Scientist: Our antibody Fv covers a stretch of strand and several acidic loops on a SpoVT-AbrB domain-containing protein from Acidilobus.

The target is: MSSGDEGKVDIGKMLSFIPPASTLYSKQSKIQEKRVKLIHDAAVEQGTLRISKKLATELGITDEAEIAVGGKIRLRLKAAIDESTDDDTSVWANPDEMREHGIADRSTVSVRSPK

The starting Fv, numbered sequentially along each chain, is: VH: EVQLVESGGGLVRPGRSLRLSCTVSGFEVSYSFISWVRQAPGKGLEWISFITGSGSGDTKEYAASVKGRFTISRDDSKNIAYLQMNSLKTEDTAVYYCTRVIKYRTADSSYALLAVWGQGTTVTVSS VL: DIQMTQSPSSLSASVGDRVTITCRTSQDISKSLAWYQQKPGKAPKLLIFDASKLHTGVPSRFSGSGSGTVFTLTISSLQPEDFAAYYCQQSKNNRLTFGQGTRLEIK

Structure prediction before any mutation:
């Protein structure tokens, strides 16, 4: 699969190592959180949070995400970036794992990057 | 809570056309990835077509057995996916399922799941 | 396309038996493989994804293993409700091809 495309010219990569001035000037803290609806989804593995590409980009999430409920529960989960939805108001998690921690289906949680 | 209901199946003569509909209901319908899978009587599952969501450019894929004859499409305003089947052959006789595809990526892997299936609609092509 | 070959095509087994179904792929798909169960007259149901991860609600007697080009589905203690057809499906790319299926019959 991957070997056929490696000969293409990549002008974007050459330009990407010189940050634009607006990127340097406007770089804001990526430590944000957003309140979202947590949906139990049997297809999500324990230890994993499924999150839309749109929301992951907004919150600076790449490899891991953290969810918080009620100020007492904090779970660090591997991020699974969902490319099949633009829903940035929900996240999806394993039903058995959420029940173990007392997190109900469709409950509101805070999501952020772990940093 | 996504549901899919297929319709439009029936008996049709070879060489004719038929349009299947997949009515999608649920919160996520506007950006659904949809696949069609068919199953001939007494045979296994055959993937036949795939369409990405509108935010991913409406990319379409087809199995060789139907490419050039079948067209997948989607009307997001009506929450309906379609399979236009032209130049039908007797070997197209099957139950046709539409499926909701969940596609995601982690640091280490990428996969697609056929997590939600419709009940199927039967197409019979005979003279 | 990535070809998926299941073996055996059919088998008979008794309640309580350990059953293994194999799926071979024509090229390396890493762990991008799913298993489905289909009972007569019904749509398929997801059992296993990412080669070995059990979909929620699936009994623990089901397990999957493998990577690359060879994958197995195992039922450790066969139950009467496990009479069904089983399909592997590759998810390495958007051409979501299936194996030809394995029919499991209860003796």
């Amino acid at each position: 699969m991957s070997s056929g495309d490696e000969g293409k010219v990549d002008i974007g990569k050459m330009l990407s190592f010189i940050p634009p001035a607006s990127t340097l000037y406007s770089k804001q803290s990526k430590i944000q959180e957003k309140r979202v609806k947590l949906i139990h989804d049997a297809a999500v593995e324990q230890g994993t949070l499924r999150i839309s590409k749109k929301l992951a980009t907004e919150l600076g999430i790449t490899d891991e995400a953290e969810i918080a409920v009620g100020g007492k529960i904090r779970l660090r989960l591997k991020a699974a970036i969902d490319e099949s939805t633009d829903d940035d108001t929900s996240v999806w998690a394993n039903p058995d794992e959420m029940r173990e921690h007392g997190i109900a289906d469709r409950s509101t949680v805070s999501v952020r990057s772990p940093k | 809570e996504v549901q899919l209901v297929e319709s439009g199946g029936g008996l049709v003569r070879p060489g004719r056309s038929l349009r299947l509909s997949c009515t999608v209901s649920g919160f996520e319908v506007s950006y659904s990835f949809i696949s069609w899978v068919r199953q001939a009587p007494g045979k296994g599952l055959e993937w036949i077509s795939f369409i990405t969501g509108s935010g991913s450019g409406d990319t379409k894929e087809y199995a060789a057995s139907v490419k050039g004859r079948f067209t997948i499409s989607r009307d997001d305003s009506k929450n309906i996916a379609y399979l236009q089947m032209n130049s039908l052959k007797t070997e197209d006789t099957a139950v046709y399922y539409c499926t909701r595809v969940i596609k995601y990526r982690t640091a280490d892997s990428s996969y697609a799941l056929l997590a939600v299936w419709g009940q199927g609609t039967t197409v019979t092509v005979s003279s | 396309d990535i070809q998926m070959t299941q073996s055996p095509s059919s088998l008979s087994a008794s309640v309580g038996d350990r059953v293994t179904i194999t799926c071979r792929t024509s090229q390396d798909i890493s762990k991008s493989l799913a298993w489905y169960q289909q009972k007569p007259g019904k749509a398929p149901k997801l059992l296993i994804f990412d080669a070995s991860k059990l979909h929620t609600g699936v009994p623990s007697r089901f397990s999957g293993s493998g990577s690359g080009t060879v994958f197995t589905l195992t039922i450790s203690s066969l139950q009467p409700e496990d009479f069904a057809a089983y399909y592997c499906q590759q998810s390495k790319n958007n051409r979501l091809t299936f194996g030809q299926g394995t029919r499991l019959e209860i003796k």

How are the variants judged?

Colleague: Each is compared with the parent sequence, the best design so far. All structures and changes in binding are computed, and none is measured experimentally.

Scientist: What happens with VH F27H, VH R105N and VL T56L together?

Colleague: Predicted affinity falls sharply, and the complex cannot be placed reliably. VH R105, in CDR-H3, has a backbone hydrogen bond with target I81 and a salt bridge with E83, while VL T56 hydrogen-bonds to target A42 and N94. VH F27 has no lasting contact. Losing the arginine's charge may matter, but no mutation is isolated.

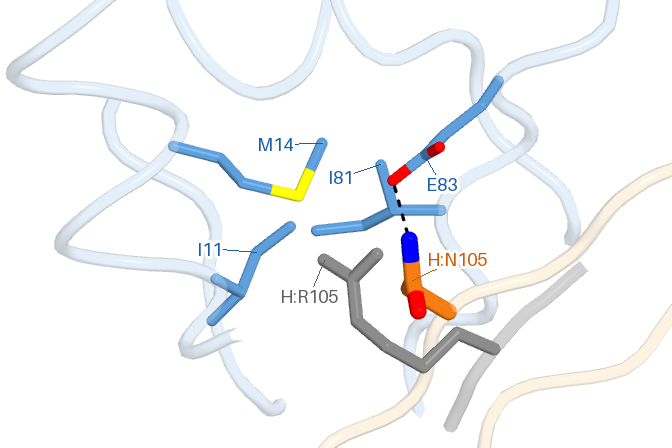
VH R105N near target I81 and E83, with the old side chain gray, the new one orange and target residues blue. These views use one predicted model apiece and draw its polar contacts as dashes; the text follows the consensus of the predictions, so the two can differ.

Scientist: And VH R100I, at the base of CDR-H3?

Colleague: It scores far below the parent sequence, with no dependable binding mode. R100 has no consistent target contact, so it may support the loop's shape.

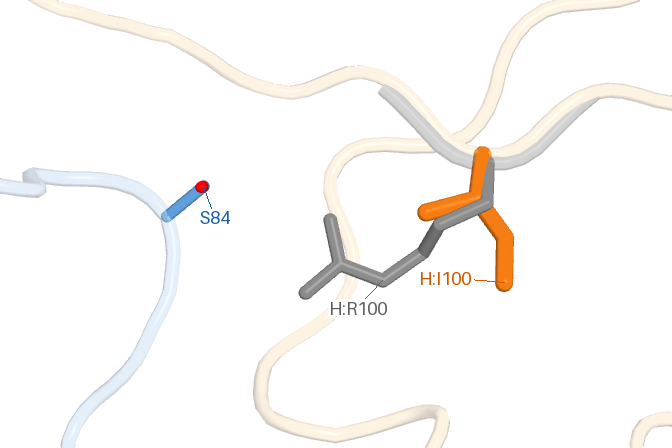
VH R100I laid onto the earlier design's pose, with target S84.

Scientist: How about VH F33L with VL F49K and T56M?

Colleague: Predicted binding barely changes. VH L33 gives up packing on target E83 but gains a backbone hydrogen bond with S84. VL K49 trades packing on target E45 for a hydrogen bond to the A43 backbone. VL M56 still touches target A42 but lacks threonine's hydrogen bonds. Gains and losses may cancel.

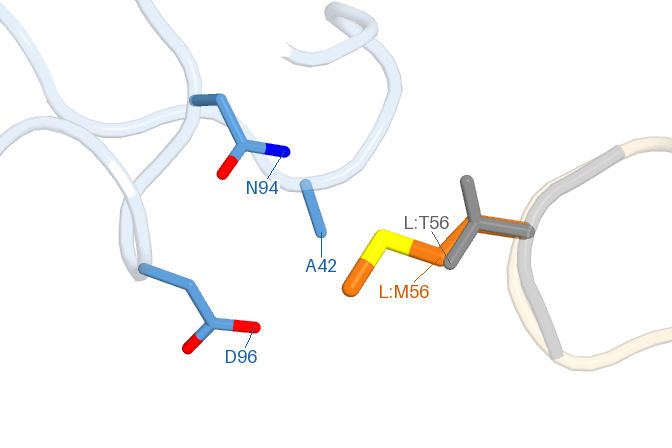
VL T56M near target A42, N94 and D96, with the old binder laid onto the new pose.

Scientist: What does VH S32I do in CDR-H1?

Colleague: It scores level with the parent sequence. Either residue only grazes target S84. VH Y104 loses its hydrogen bond to the target A43 backbone, apparently at little cost.

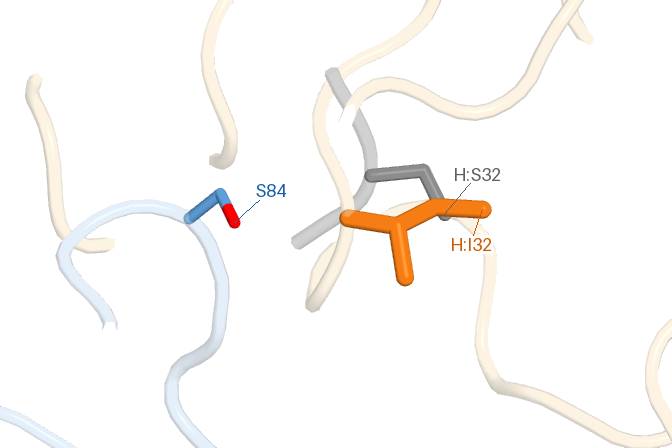
VH S32I beside target S84.

Scientist: And VH K103D, in CDR-H3?

Colleague: That is expected to hurt badly, and the modelled arrangement becomes uncertain. K103 forms a salt bridge with target E83 and backbone hydrogen bonds with E83 and S84. Aspartate probably turns attraction into repulsion.

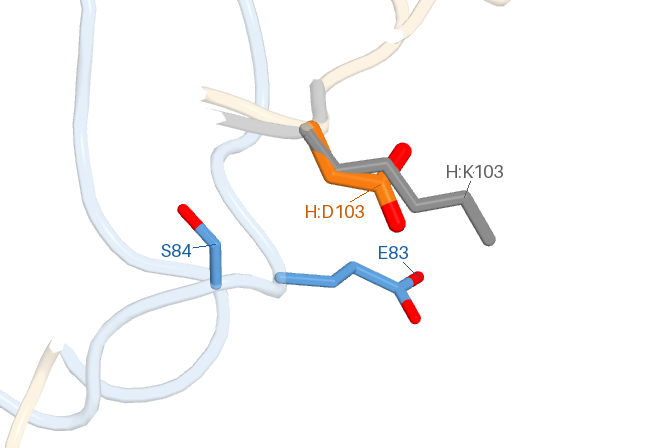
VH K103D with target E83 and S84.

Scientist: What about VH S32D with VL F49W?

Colleague: The pair is computed to be unfavorable, leaving no trustworthy pose. VH D32 adds negative charge near an acidic target loop, and tryptophan may crowd the spot where framework residue VL F49 rests on target E45. Either could be responsible.

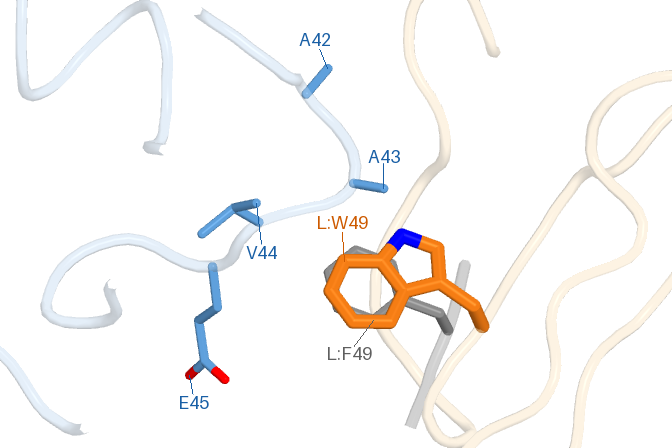
VL F49W with target A42, A43, V44 and E45.

Scientist: Suppose VH K103L comes with VH Y104R?

Colleague: That variant is predicted to bind far worse, and its placement is unresolved. Leucine cannot pair with target E83. VH Y104 lies against target R50, A80 and D82, so arginine there might be repelled by R50.

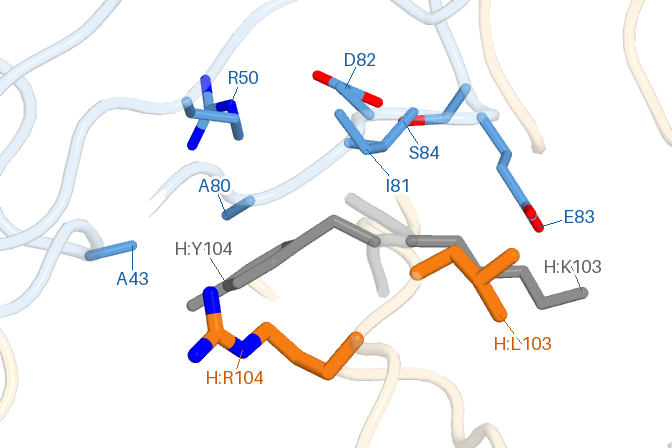
VH K103L and Y104R laid onto the earlier design's pose, with target R50, A80, D82 and E83.

Scientist: And VH F27L, in CDR-H1?

Colleague: Predicted affinity holds steady. Neither side chain engages the target consistently, so the starting design remains the parent sequence.

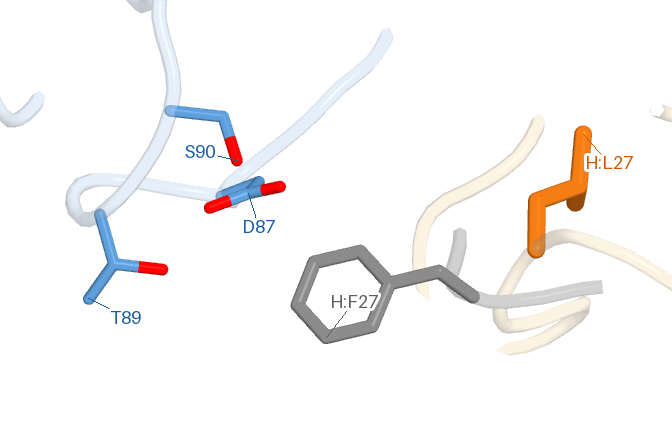
VH F27L with target D87, T89 and S90.

Scientist: How does VH T106M fare in CDR-H3?

Colleague: It is expected to help, and it is carried forward. Threonine touches target A80, whereas methionine reaches A79 too. A longer nonpolar side chain probably covers this strand more fully. The VH Y104 hydrogen bond to target A43 again proves dispensable.

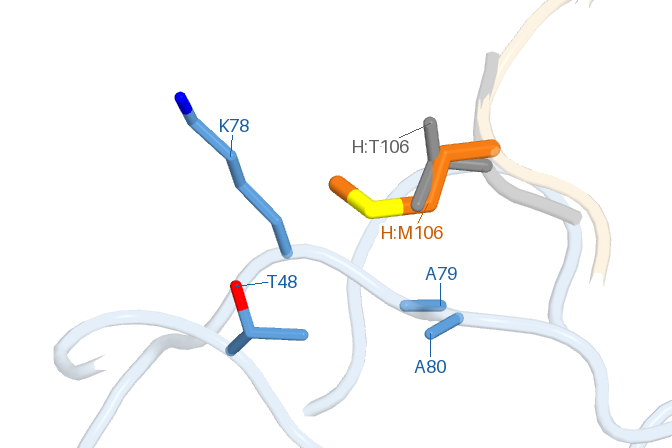
VH T106M with target T48, K78, A79 and A80.

Scientist: And its neighbor, VH R105F?

Colleague: Predicted affinity drops steeply, with no convincing complex. Arginine packs against target I81 and E83 and pairs with the glutamate's charge. Phenylalanine offers bulk without charge. Together with the variant containing R105N, this suggests that the salt bridge matters.

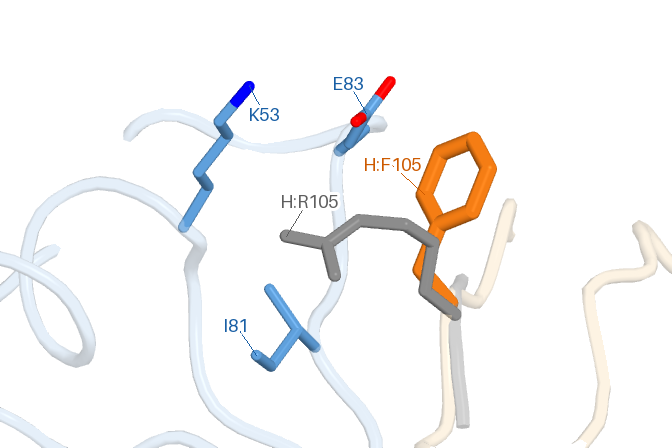
VH R105F with target K53, I81 and E83.

Scientist: What about VH Y31D and F33W in CDR-H1?

Colleague: They score above the parent sequence, and both are kept. VH Y31 packs against target T85 and D86. Aspartate stays against D86 and gains a backbone hydrogen bond with it, despite their like charges. VH W33 covers target E83 and S84, as phenylalanine does, and VH G55 gains a hydrogen bond to target D86. The loops may fit more closely, though neither mutation can take sole credit.

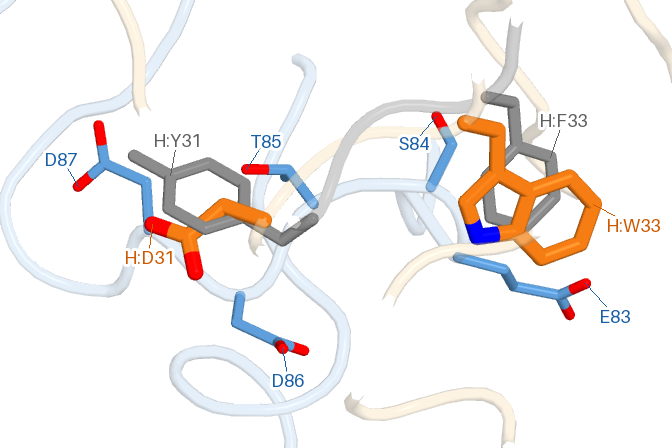
VH Y31D and F33W with target E83, S84, T85 and D86.

Scientist: And VL H55R, in CDR-L2?

Colleague: It is predicted to bind better and joins the parent sequence. Histidine touches target A42 and A43, but arginine touches only A42, so the contacts don't explain the gain. Positive charge may suit the acidic surroundings.

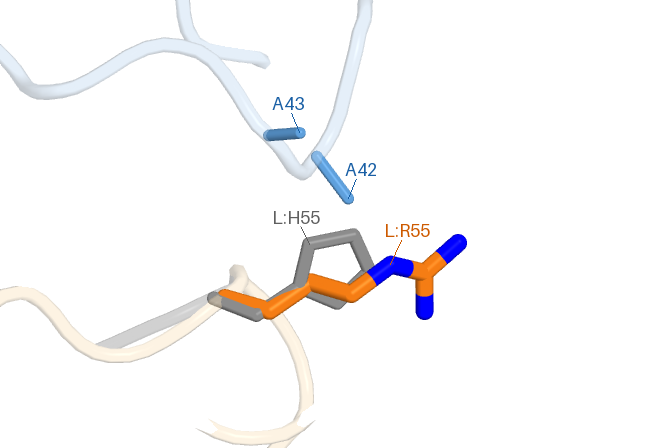
VL H55R with target A42 and A43.

Scientist: What does VH E28T do?

Colleague: It is computed to be neutral and is not retained. Neither residue makes a lasting target contact from this CDR-H1 position.

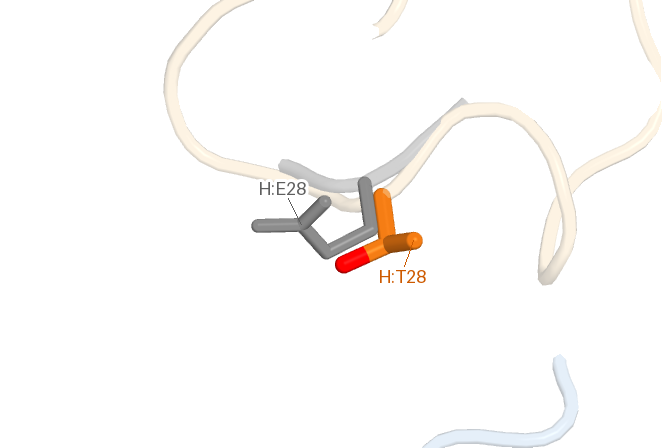
VH E28T, with no target residue close enough to be drawn.

Scientist: And VH E28T combined with VH Y104I and A112G?

Colleague: Predicted affinity rises, and all three are carried forward. VH I104 keeps contact with target R50 and A80 and restores packing on D82, so an aromatic ring seems unnecessary. VH T28 and G112 stay clear of the target, but VH L113 now reaches target A43, perhaps because glycine lets CDR-H3 adjust. A few contacts elsewhere disappear. Since E28T alone is neutral, the CDR-H3 mutations are the likelier cause.

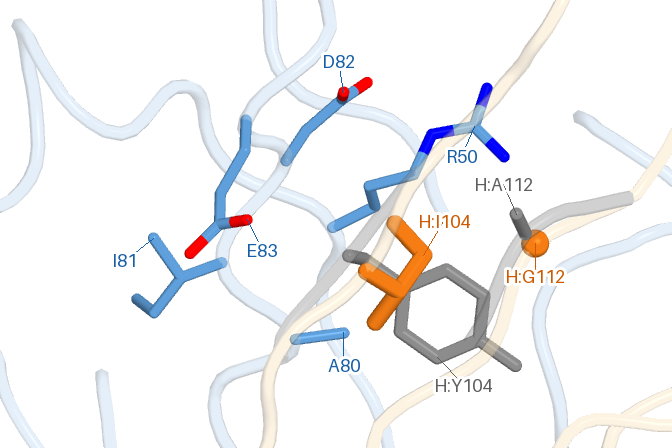
VH Y104I and A112G with target R50, A80 and D82.

Scientist: How about VH D31Q with VL F49S?

Colleague: That combination is expected to hurt. VH Q31 keeps the backbone hydrogen bond with target D86 and removes the like-charge pairing. However, VL S49 loses phenylalanine's contact with target A43, as does VH L113, and CDR-L2 contacts rearrange. Lost packing is a plausible cause, though the mutations aren't separated.

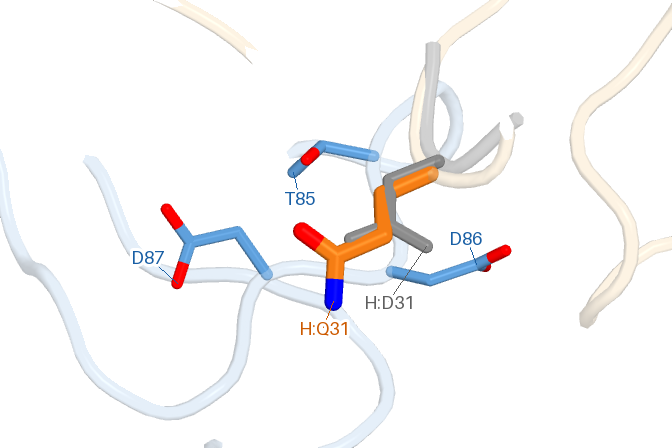
VH D31Q with target T85, D86 and D87.

Scientist: And VH A115L, in CDR-H3?

Colleague: It scores about the same, so alanine stays. Leucine reaches target A43, which alanine does not, but an extra contact need not improve predicted binding.

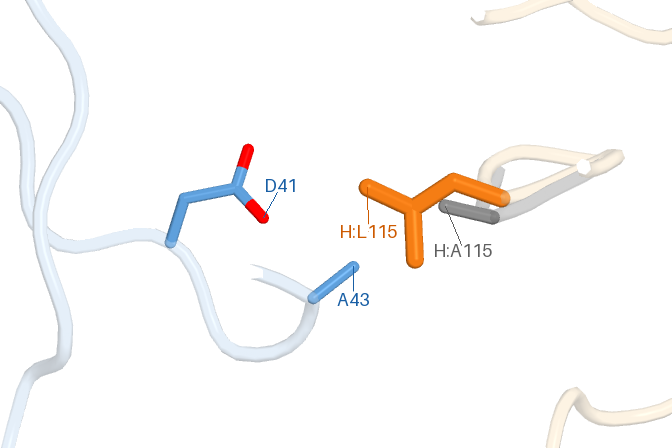
VH A115L with target D41 and A43.

Scientist: What about VH I102L with VL T56I?

Colleague: The variant scores below the parent sequence. VH L102 still lies against target R50. VL I56 keeps the backbone bond to target A42 but loses P95 packing and, lacking a hydroxyl, the N94 hydrogen bond. VH L113 also leaves target A43. Because the variant containing VL T56M loses that N94 bond without a net cost, the hydroxyl may not be the whole explanation.

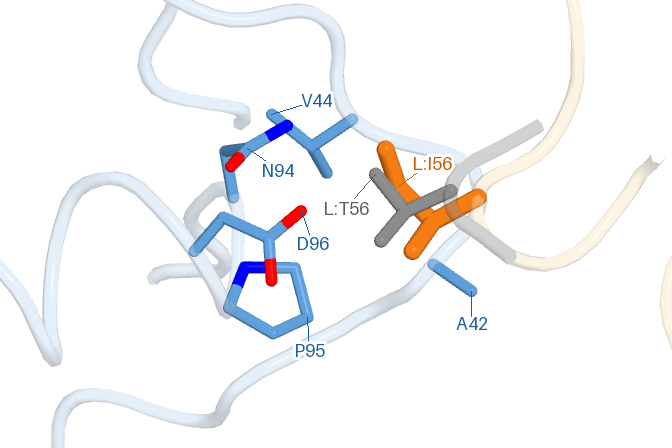
VL T56I with target A42, N94 and P95.

Scientist: Which design comes out best overall?

Colleague: The one carrying VH E28T, Y31D, F33W, Y104I, T106M and A112G, plus VL H55R. It is predicted to bind far better than the start, with a confidently modelled interface.

Its sequence is: VH: EVQLVESGGGLVRPGRSLRLSCTVSGFTVSDSWISWVRQAPGKGLEWISFITGSGSGDTKEYAASVKGRFTISRDDSKNIAYLQMNSLKTEDTAVYYCTRVIKIRMADSSYGLLAVWGQGTTVTVSS VL: DIQMTQSPSSLSASVGDRVTITCRTSQDISKSLAWYQQKPGKAPKLLIFDASKLRTGVPSRFSGSGSGTVFTLTISSLQPEDFAAYYCQQSKNNRLTFGQGTRLEIK

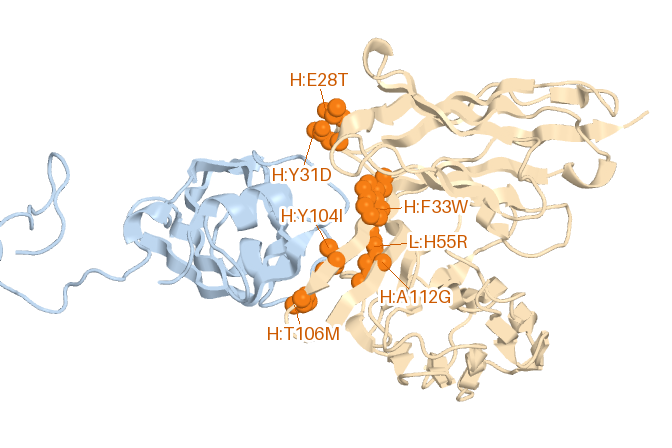
The final complex, with the target pale blue, the binder pale orange and side chains that differ from the start as orange spheres.

Scientist: So what does this target want from a binder?

Colleague: The predictions favor a CDR-H3 that hydrogen-bonds along the target backbone at I81, E83 and S84, with positive side chains at VH 103 and 105. VH R105 retains its salt bridge with target E83, while VH K103 ends up contributing backbone bonds. Around them, nonpolar VH I102, I104 and M106 cover target R50, K78, A80 and D82. VH W33 rests on target E83 and S84, and VH D31 meets D86 through the backbone.

On the other flank, the predictions favor VL R55 and T56 against target A42, VL F49 against A43, and VL K53 remains paired with E45. The evidence for F49 and T56 comes only from combined mutations. They argue against removing the positive charge at VH 103 or 105, and against a hydrophobic replacement for VH R100, even though it has no steady contact with the target.